# Nanobody recognition of a helical face of YlbF

The target was the cell fate regulator YlbF from Cyclonatronum, a member of the YheA/YmcA/DUF963 family. The sequence used may represent a single domain.

Target sequence: MITLEDKTTLLKAAKELGEALKASPEYEQFREAQKVFDADADVQQLVHQYNEVVQQLQRLQQMQQKDEALMTRYRDLNHLIETHPVIHALMNAQKAWKNTAAAANAALTEKLGYDFADMAKAEGGCC

The site lay on helices that presented hydrophobic side chains alongside polar and charged ones. The binder was a nanobody, numbered here sequentially along its chain.

Starting nanobody: QVQLVESGGGLVQAGGSLRLSCAASGSTSDIIAMGWYRQAPGKQRDFLAVIRSGGVTRYADSVKGRFTISRDNAKNTAYLQMNSLKVEDTAVYYCAASDDIIFLGVYWGQGTQVTVSS

Computed backbone of the complex, before any changes:
Amino acid sequence: MITLEDKTTLLKAAKELGEALKASPEYEQFREAQKVFDADADVQQLVHQYNEVVQQLQRLQQMQQKDEALMTRYRDLNHLIETHPVIHALMNAQKAWKNTAAAANAALTEKLGYDFADMAKAEGGCC
Amino acid sequence: QVQLVESGGGLVQAGGSLRLSCAASGSTSDIIAMGWYRQAPGKQRDFLAVIRSGGVTRYADSVKGRFTISRDNAKNTAYLQMNSLKVEDTAVYYCAASDDIIFLGVYWGQGTQVTVSS
């Protein structure tokens, strides 16, 4: 049976875990990569141009039309995004952070006997 | 599936302030960014601000220093505090959210009208 004091202790431990995760190098490196990505004007313009071309291609496809120059532009932009060092750094930092978070979840799951993160998902998005 | 509902729009005098809210519901556990755009009549939808789940923010130059984006992760709600409002800020303001680290604007709200009078 969980008492009021037991629930307070549980939530304190959960907050301490959150602070430890925020102190990890992977969390900080991910935050820094996001700042670099957001501040890079060339990258932001590249992402904007890609989105515009994708929207134009979707409209043409709905009208059963083709535009070879636009398709070439799409493929060029897609290649630039896939090879861009700032975007690669962001995706790698995200992966490293996800791996750290997964390790924390695995430790909780081992103690509990079922996947903690999966069990904590509420139907309908409560709280 | 994520639904976004904006609130807090309205009529305000130039120099005044408004605070917009955007509540997210549905499959919100995957949302990693929330942001705001606006669209004046006859113009394109303009980016204003984004906040990422870790607290990283970005602002359009046109609103930097006057607008502040924030997020309550527990409530899945983003806020846009708008200070020193100008007539040119009159627009429909849209909330956006994304589950993608690169692209914003996967989910959109219905918009809320902000009118700044002189």

Two binder loops formed the starting interface. In CDR3, I101 rested on target F30, Q34, L90 and Q94, I102 on target F37, V47, I87 and M91, and F103 on target V47 and Y50. In CDR2, R52 and R58 both formed salt bridges with target D38, while G54 and V56 lay by target R31.

Each reported effect came from evaluating a modelled complex, so neither structures nor outcomes were measured. Every mutant was made from and compared with the reference, the best design up to that point, which was initially the starting nanobody.

## I102T

The I102T mutant was predicted to bind far worse. Isoleucine had sat among target F37, V47, I87 and M91, and with threonine no reliable binding pose emerged. A shorter side chain bearing a hydroxyl probably suited this nonpolar patch poorly, since burying a hydroxyl without a partner is costly.

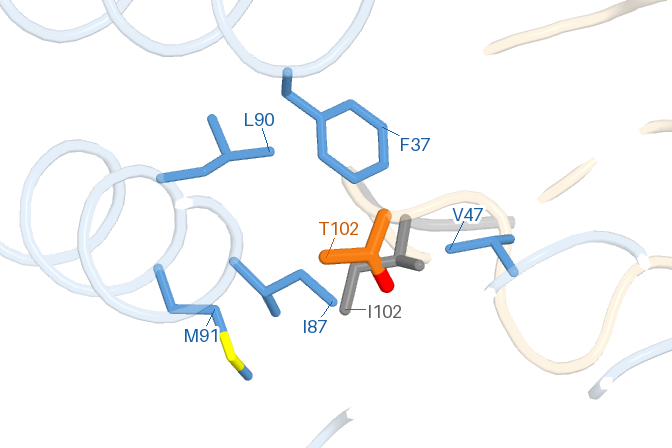
Binder I102T with target F37, V47, I87, L90 and M91, showing the old side chain in gray, the new one in orange and target residues in blue. Here and below, any dashes link polar atoms that lie close in one sampled model; the text follows the consensus of the predictions, so the two can differ.

## V56S+R58N+I102V

Computed binding went down sharply with V56S+R58N+I102V, and the nanobody could not be placed with confidence. All three substitutions altered contact residues: V56 had touched target R31, Q34 and K35, R58 had bonded to target D38 and Q44, and I102 had occupied the hydrophobic patch. Their effects could not be separated.

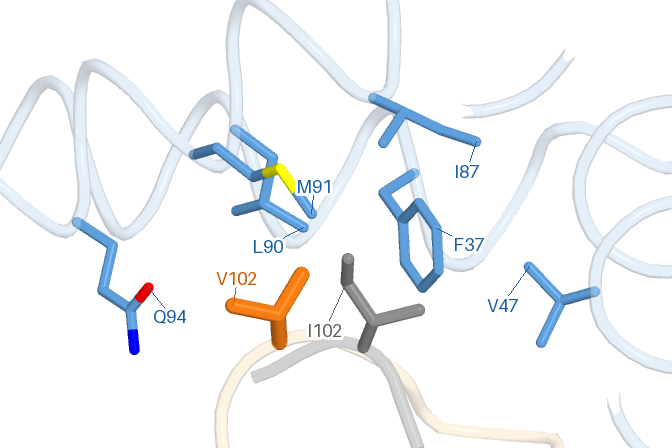
Binder I102V among target F37, V47, I87, L90, M91 and Q94.

## G26S+R52G+I102W

G26S+R52G+I102W was predicted to bind much worse, with no dependable pose. Binder G26, in CDR1, had made no steady contact. Glycine at 52 removed a side chain that had paired with target D38, and tryptophan at 102 may have been too bulky for the space by target F37 and I87. Either could have contributed.

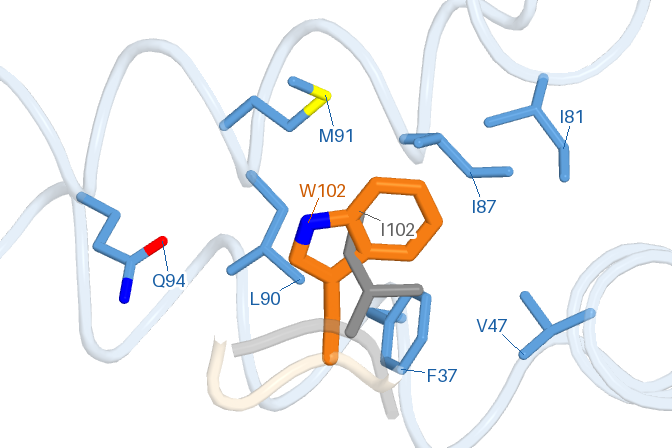
Binder I102W with target F37, V47, I81, I87, L90 and M91.

## R58N

With R58N alone, computed binding went down steeply. The arginine had made a salt bridge to target D38 and a hydrogen bond to target Q44, whereas the mutant's placement was uncertain. Short, neutral asparagine presumably could not replace these contacts, and no other substitution was present to compensate. This loss could by itself have explained the earlier triple mutant containing R58N.

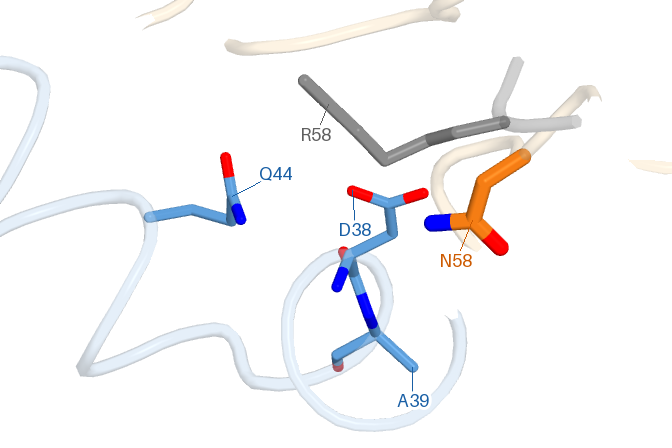
Binder R58N beside target D38, A39 and Q44.

## G55R+V56Y+I102L

The G55R+V56Y+I102L mutant was predicted to bind worse. In a shifted pose, binder residue 55 still only grazed target R31, while Y56 lay against target D38 and Q44. L102 met target Y50, I81, I87 and M91, and its backbone bonded to target N51.

The binder framework gained contacts with target Q55 and R59, but R52 lost target Q34 and D38, and G54 lost its backbone hydrogen bond to target R31. The gains apparently did not repay the disruption of CDR2.

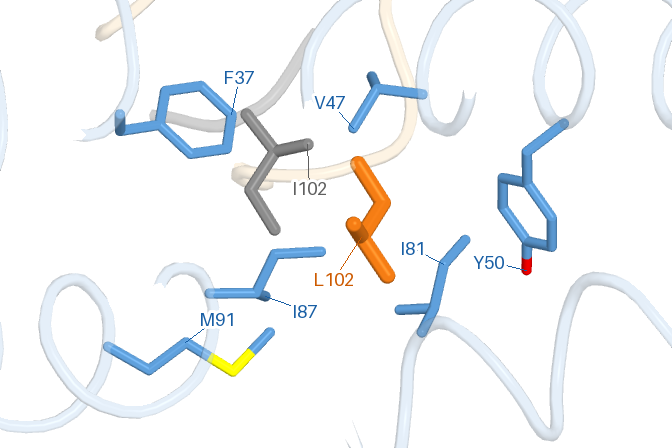
Binder I102L with target F37, V47, Y50, I81, I87 and M91.

## G26T

Computed binding went down with G26T. Glycine had had no steady partner, and threonine merely brushed target G124. Elsewhere, binder R58 lost its salt bridge to target D38, and I101 lost contact with target Q34. The local contacts did not explain these remote changes.

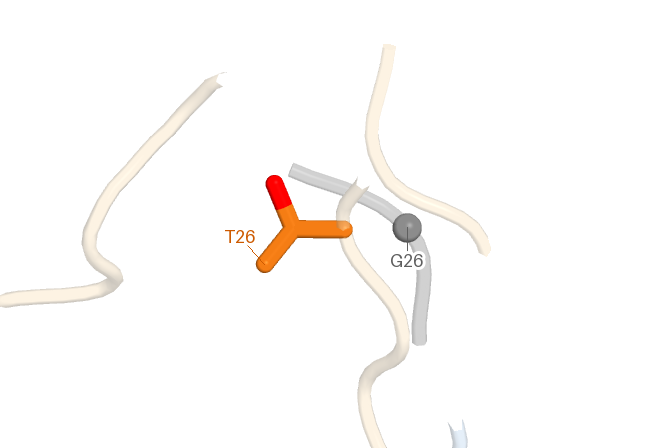
Binder G26T, with the old binder laid onto the new pose and no target residue near enough to draw.

## G26T+G54K+F103T

G26T+G54K+F103T was predicted to bind far worse, and no convincing complex was found. Alongside the already unfavorable G26T, it put a positive side chain where G54 had bonded to target R31, and removed the ring that had rested on target V47 and Y50. Charge repulsion was one possible cause, but neither of these substitutions was isolated.

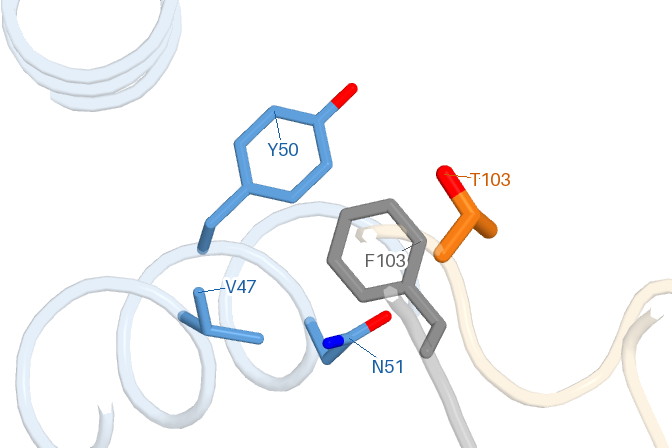
Binder F103T near target V47, Y50 and N51.

## G54I+R58T+I101L

Computed binding was essentially unchanged by G54I+R58T+I101L, so the reference stayed. I54 kept the backbone bond to target R31 and added packing against target Y27, F30, R31 and Q34. T58 still touched target D38 but lacked the arginine's salt bridge and hydrogen bond. L101 retained target F30, L90 and Q94 while losing Q34. New packing at 54 may have offset the losses at 58.

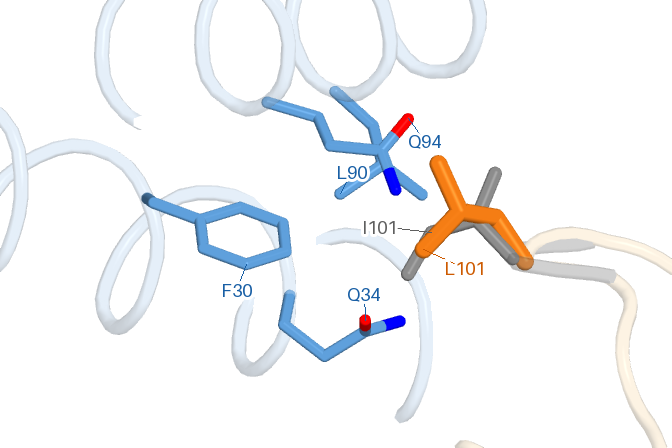
Binder I101L against target F30, Q34, L90 and Q94.

## R52H+R58E+F103Y

For R52H+R58E+F103Y, computed binding went down a long way, and the pose was unresolved. Both arginines that had paired with target D38 were gone, one replaced by a carboxylate likely to repel it. Any effect of the added hydroxyl at 103, where phenylalanine had met target V47 and Y50, could not be distinguished.

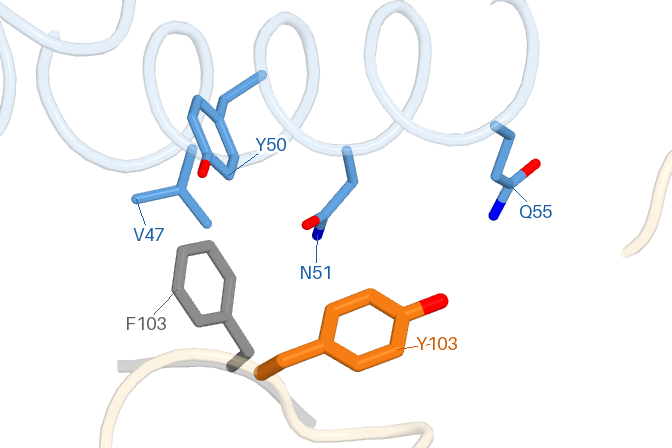
Binder F103Y, laid onto the earlier design's pose, with target V47, Y50, N51 and Q55.

## D100N+I101V+I102V

D100N+I101V+I102V was predicted to bind better and became the reference. The pose shifted: V101 kept target F30, L90 and Q94 but left Q34, while V102 kept target F37 and I87 and exchanged V47 and M91 for L90. Binder residue 100 had no steady contact before or after.

Smaller side chains that remained hydrophobic may have let CDR3 settle differently, although removing the charge at 100 could also have mattered. The gain belonged to the three substitutions together.

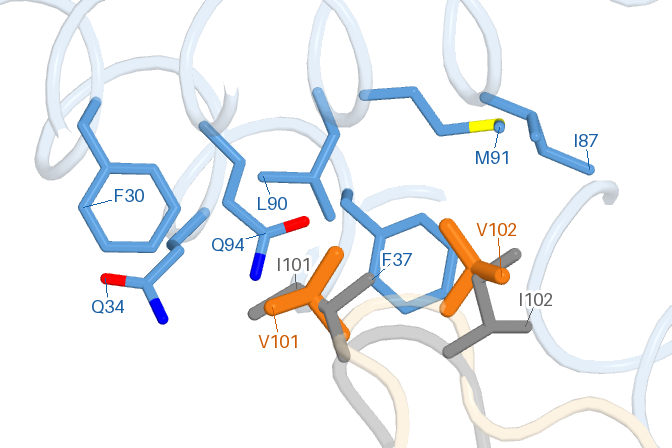
Binder I101V+I102V with target F30, Q34, F37, I87, L90, M91 and Q94.

## A33T

The A33T mutant was predicted to bind worse than the new reference. Neither residue at this CDR1 position contacted the target steadily. Binder Y37 gained a hydrogen bond to target H48, and binder F47 packed against the same histidine, so the contacts left the decline unexplained.

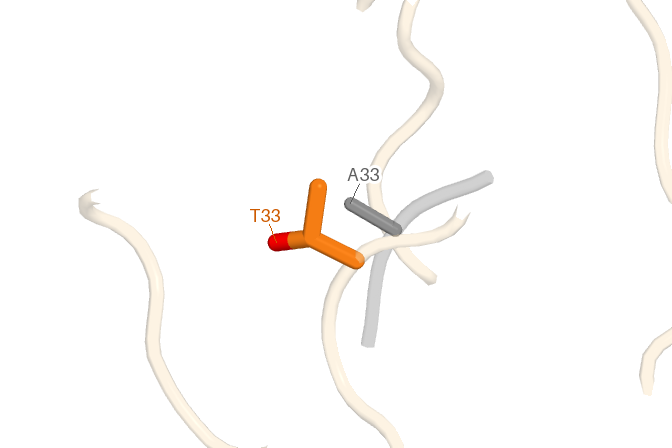
Binder A33T, with no target residue close enough to be shown.

## R58N+V101H+F103D

Computed binding went down heavily with R58N+V101H+F103D, which gave no trustworthy pose. In the reference, R58 had engaged target D38 and Q44, and V101 had lain on target F30, L90 and Q94. F103 had by then moved against target F37, with its backbone bonded to target N51. Polar or charged groups probably suited these largely nonpolar CDR3 contacts poorly, though R58N alone had been very damaging in the starting design.

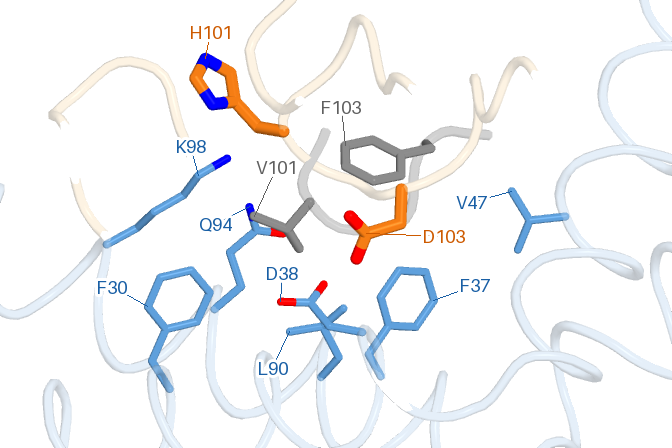
Binder V101H+F103D with target F30, F37, D38, V47, L90 and Q94.

## R52W

R52W was predicted to bind much worse. Tryptophan preserved the arginine's contact with target Q34, but the salt bridge to target D38 disappeared and the pose moved. This suggested that packing could not stand in for the charge pair, although the ring's bulk may also have interfered.

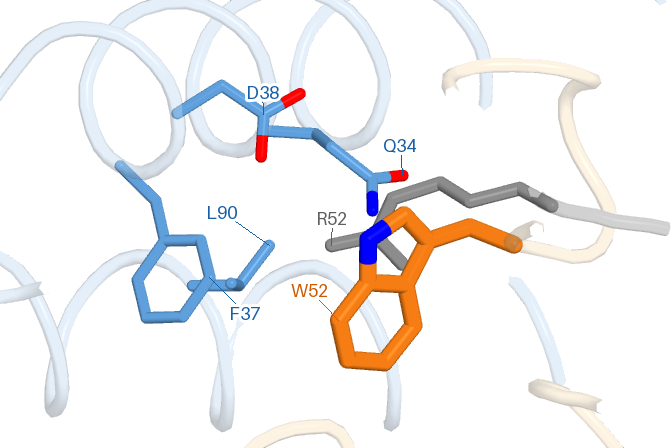
Binder R52W beside target Q34, F37, D38 and L90.

## F103G

With F103G, computed binding went up greatly, and this mutant became the reference. Glycine gave up the ring's contact with target F37 but kept the backbone hydrogen bond to target N51. Meanwhile, binder framework residue R45 gained packing and a salt bridge with target E52, plus a hydrogen bond to target Q55. Removing the ring, or making the loop more flexible, plausibly allowed the framework to engage this polar stretch of helix.

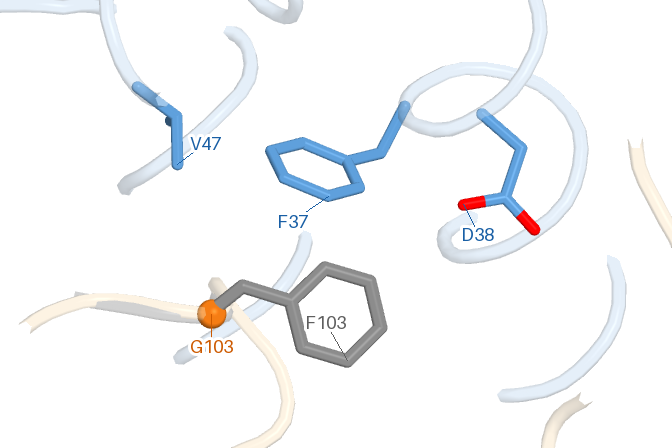
Binder F103G near target F37, D38 and V47.

## D30I

The D30I mutant was predicted to bind far worse. The CDR1 aspartate had made no steady contact, whereas isoleucine reached target F30. The pose shifted, and CDR2 gained contacts with target Q34, F37 and D38. However, binder Y37 lost target H48, and R45 lost its backbone bond to target H48 and its packing on target E52. The new hydrophobic contact seemed to come at the expense of more valuable framework contacts.

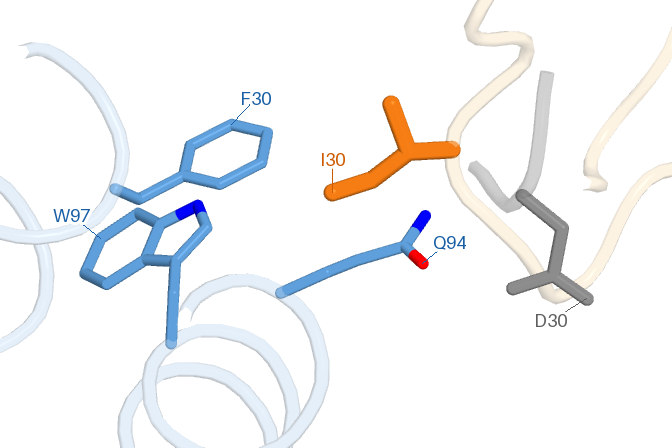
Binder D30I, with the old binder laid onto the new pose, near target F30, Q94 and W97.

## V102I+G103H+L104W

V102I+G103H+L104W sent computed binding far down. In the reference, V102 had touched target F37, I87 and M91, and L104 had covered target V47, Y50 and I81. In the mutant's shifted pose, I102 left target F37 and reached Y50 and I81, H103 met target Y50 and V54, and W104 lay on target V47 and N51. Backbone bonding to target N51 passed from binder residue 103 to its two neighbors.

Although binder V56 gained target D38, framework contacts with target H48 and E52 were lost. The combined bulk probably forced the loop out of its earlier seat.

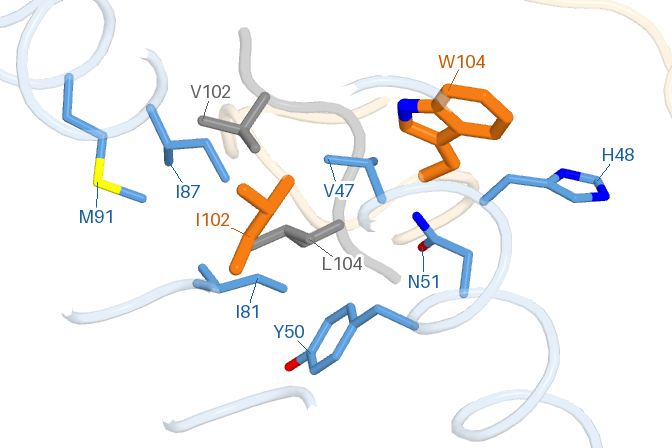
Binder V102I+L104W with target V47, H48, Y50, N51, I81, I87 and M91.

## S29R

S29R was predicted to bind about as well as the reference and was not carried forward. The CDR1 serine had had no steady partner. Arginine came near the like charge of target K121, with no evident net cost or benefit.

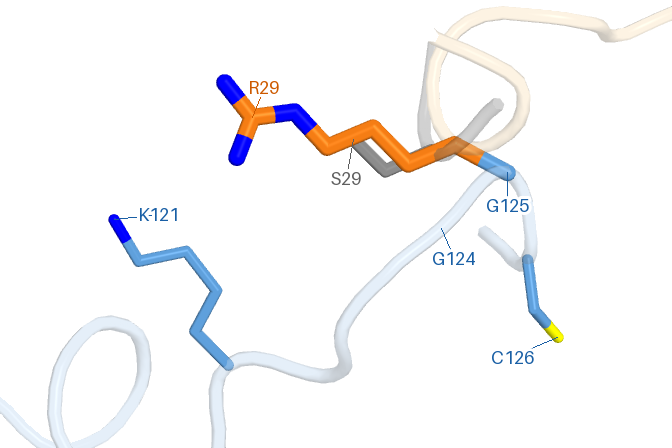
Binder S29R near target K121, G124, G125 and C126.

## The resulting nanobody and the preferences of the site

The best design carried D100N+I101V+I102V+F103G and was predicted to bind far better than the starting nanobody, with a confidently modelled interface.

Final nanobody: QVQLVESGGGLVQAGGSLRLSCAASGSTSDIIAMGWYRQAPGKQRDFLAVIRSGGVTRYADSVKGRFTISRDNAKNTAYLQMNSLKVEDTAVYYCAASDNVVGLGVYWGQGTQVTVSS

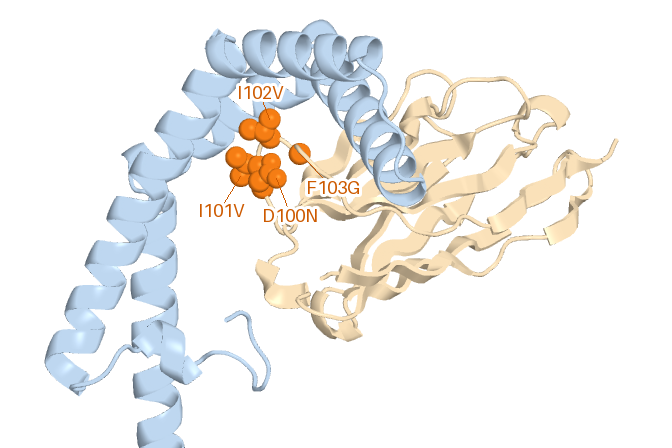
The whole final complex, with the target in pale blue, the binder in pale orange and side chains that differ from the start as orange spheres.

The predictions favored a compact, hydrophobic CDR3. Binder V101 lay on target F30, L90 and Q94, V102 on target F37, I87 and M91, and L104 on target V47, Y50 and I81. Glycine was preferred at 103, where its backbone, like that of G105, bonded to target N51.

Polar contacts flanked this core. On one side, the predictions favored arginine at binder 52, paired with target D38, and at 58, hydrogen-bonded to target Q44. Replacing R58 was tolerated only as threonine alongside G54I+I101L. On the other side, the framework contributed R45 against target H48, E52 and Q55, with the aromatic Y37 on target H48 and W108 on target Q55.

The predictions argued against threonine at binder 102, combined bulk across 102 to 104, and uncompensated loss of either CDR2 arginine. They also gave reason for caution in CDR1, where residues without steady contacts still mattered, and with any new contact gained by pulling the framework off the target helix.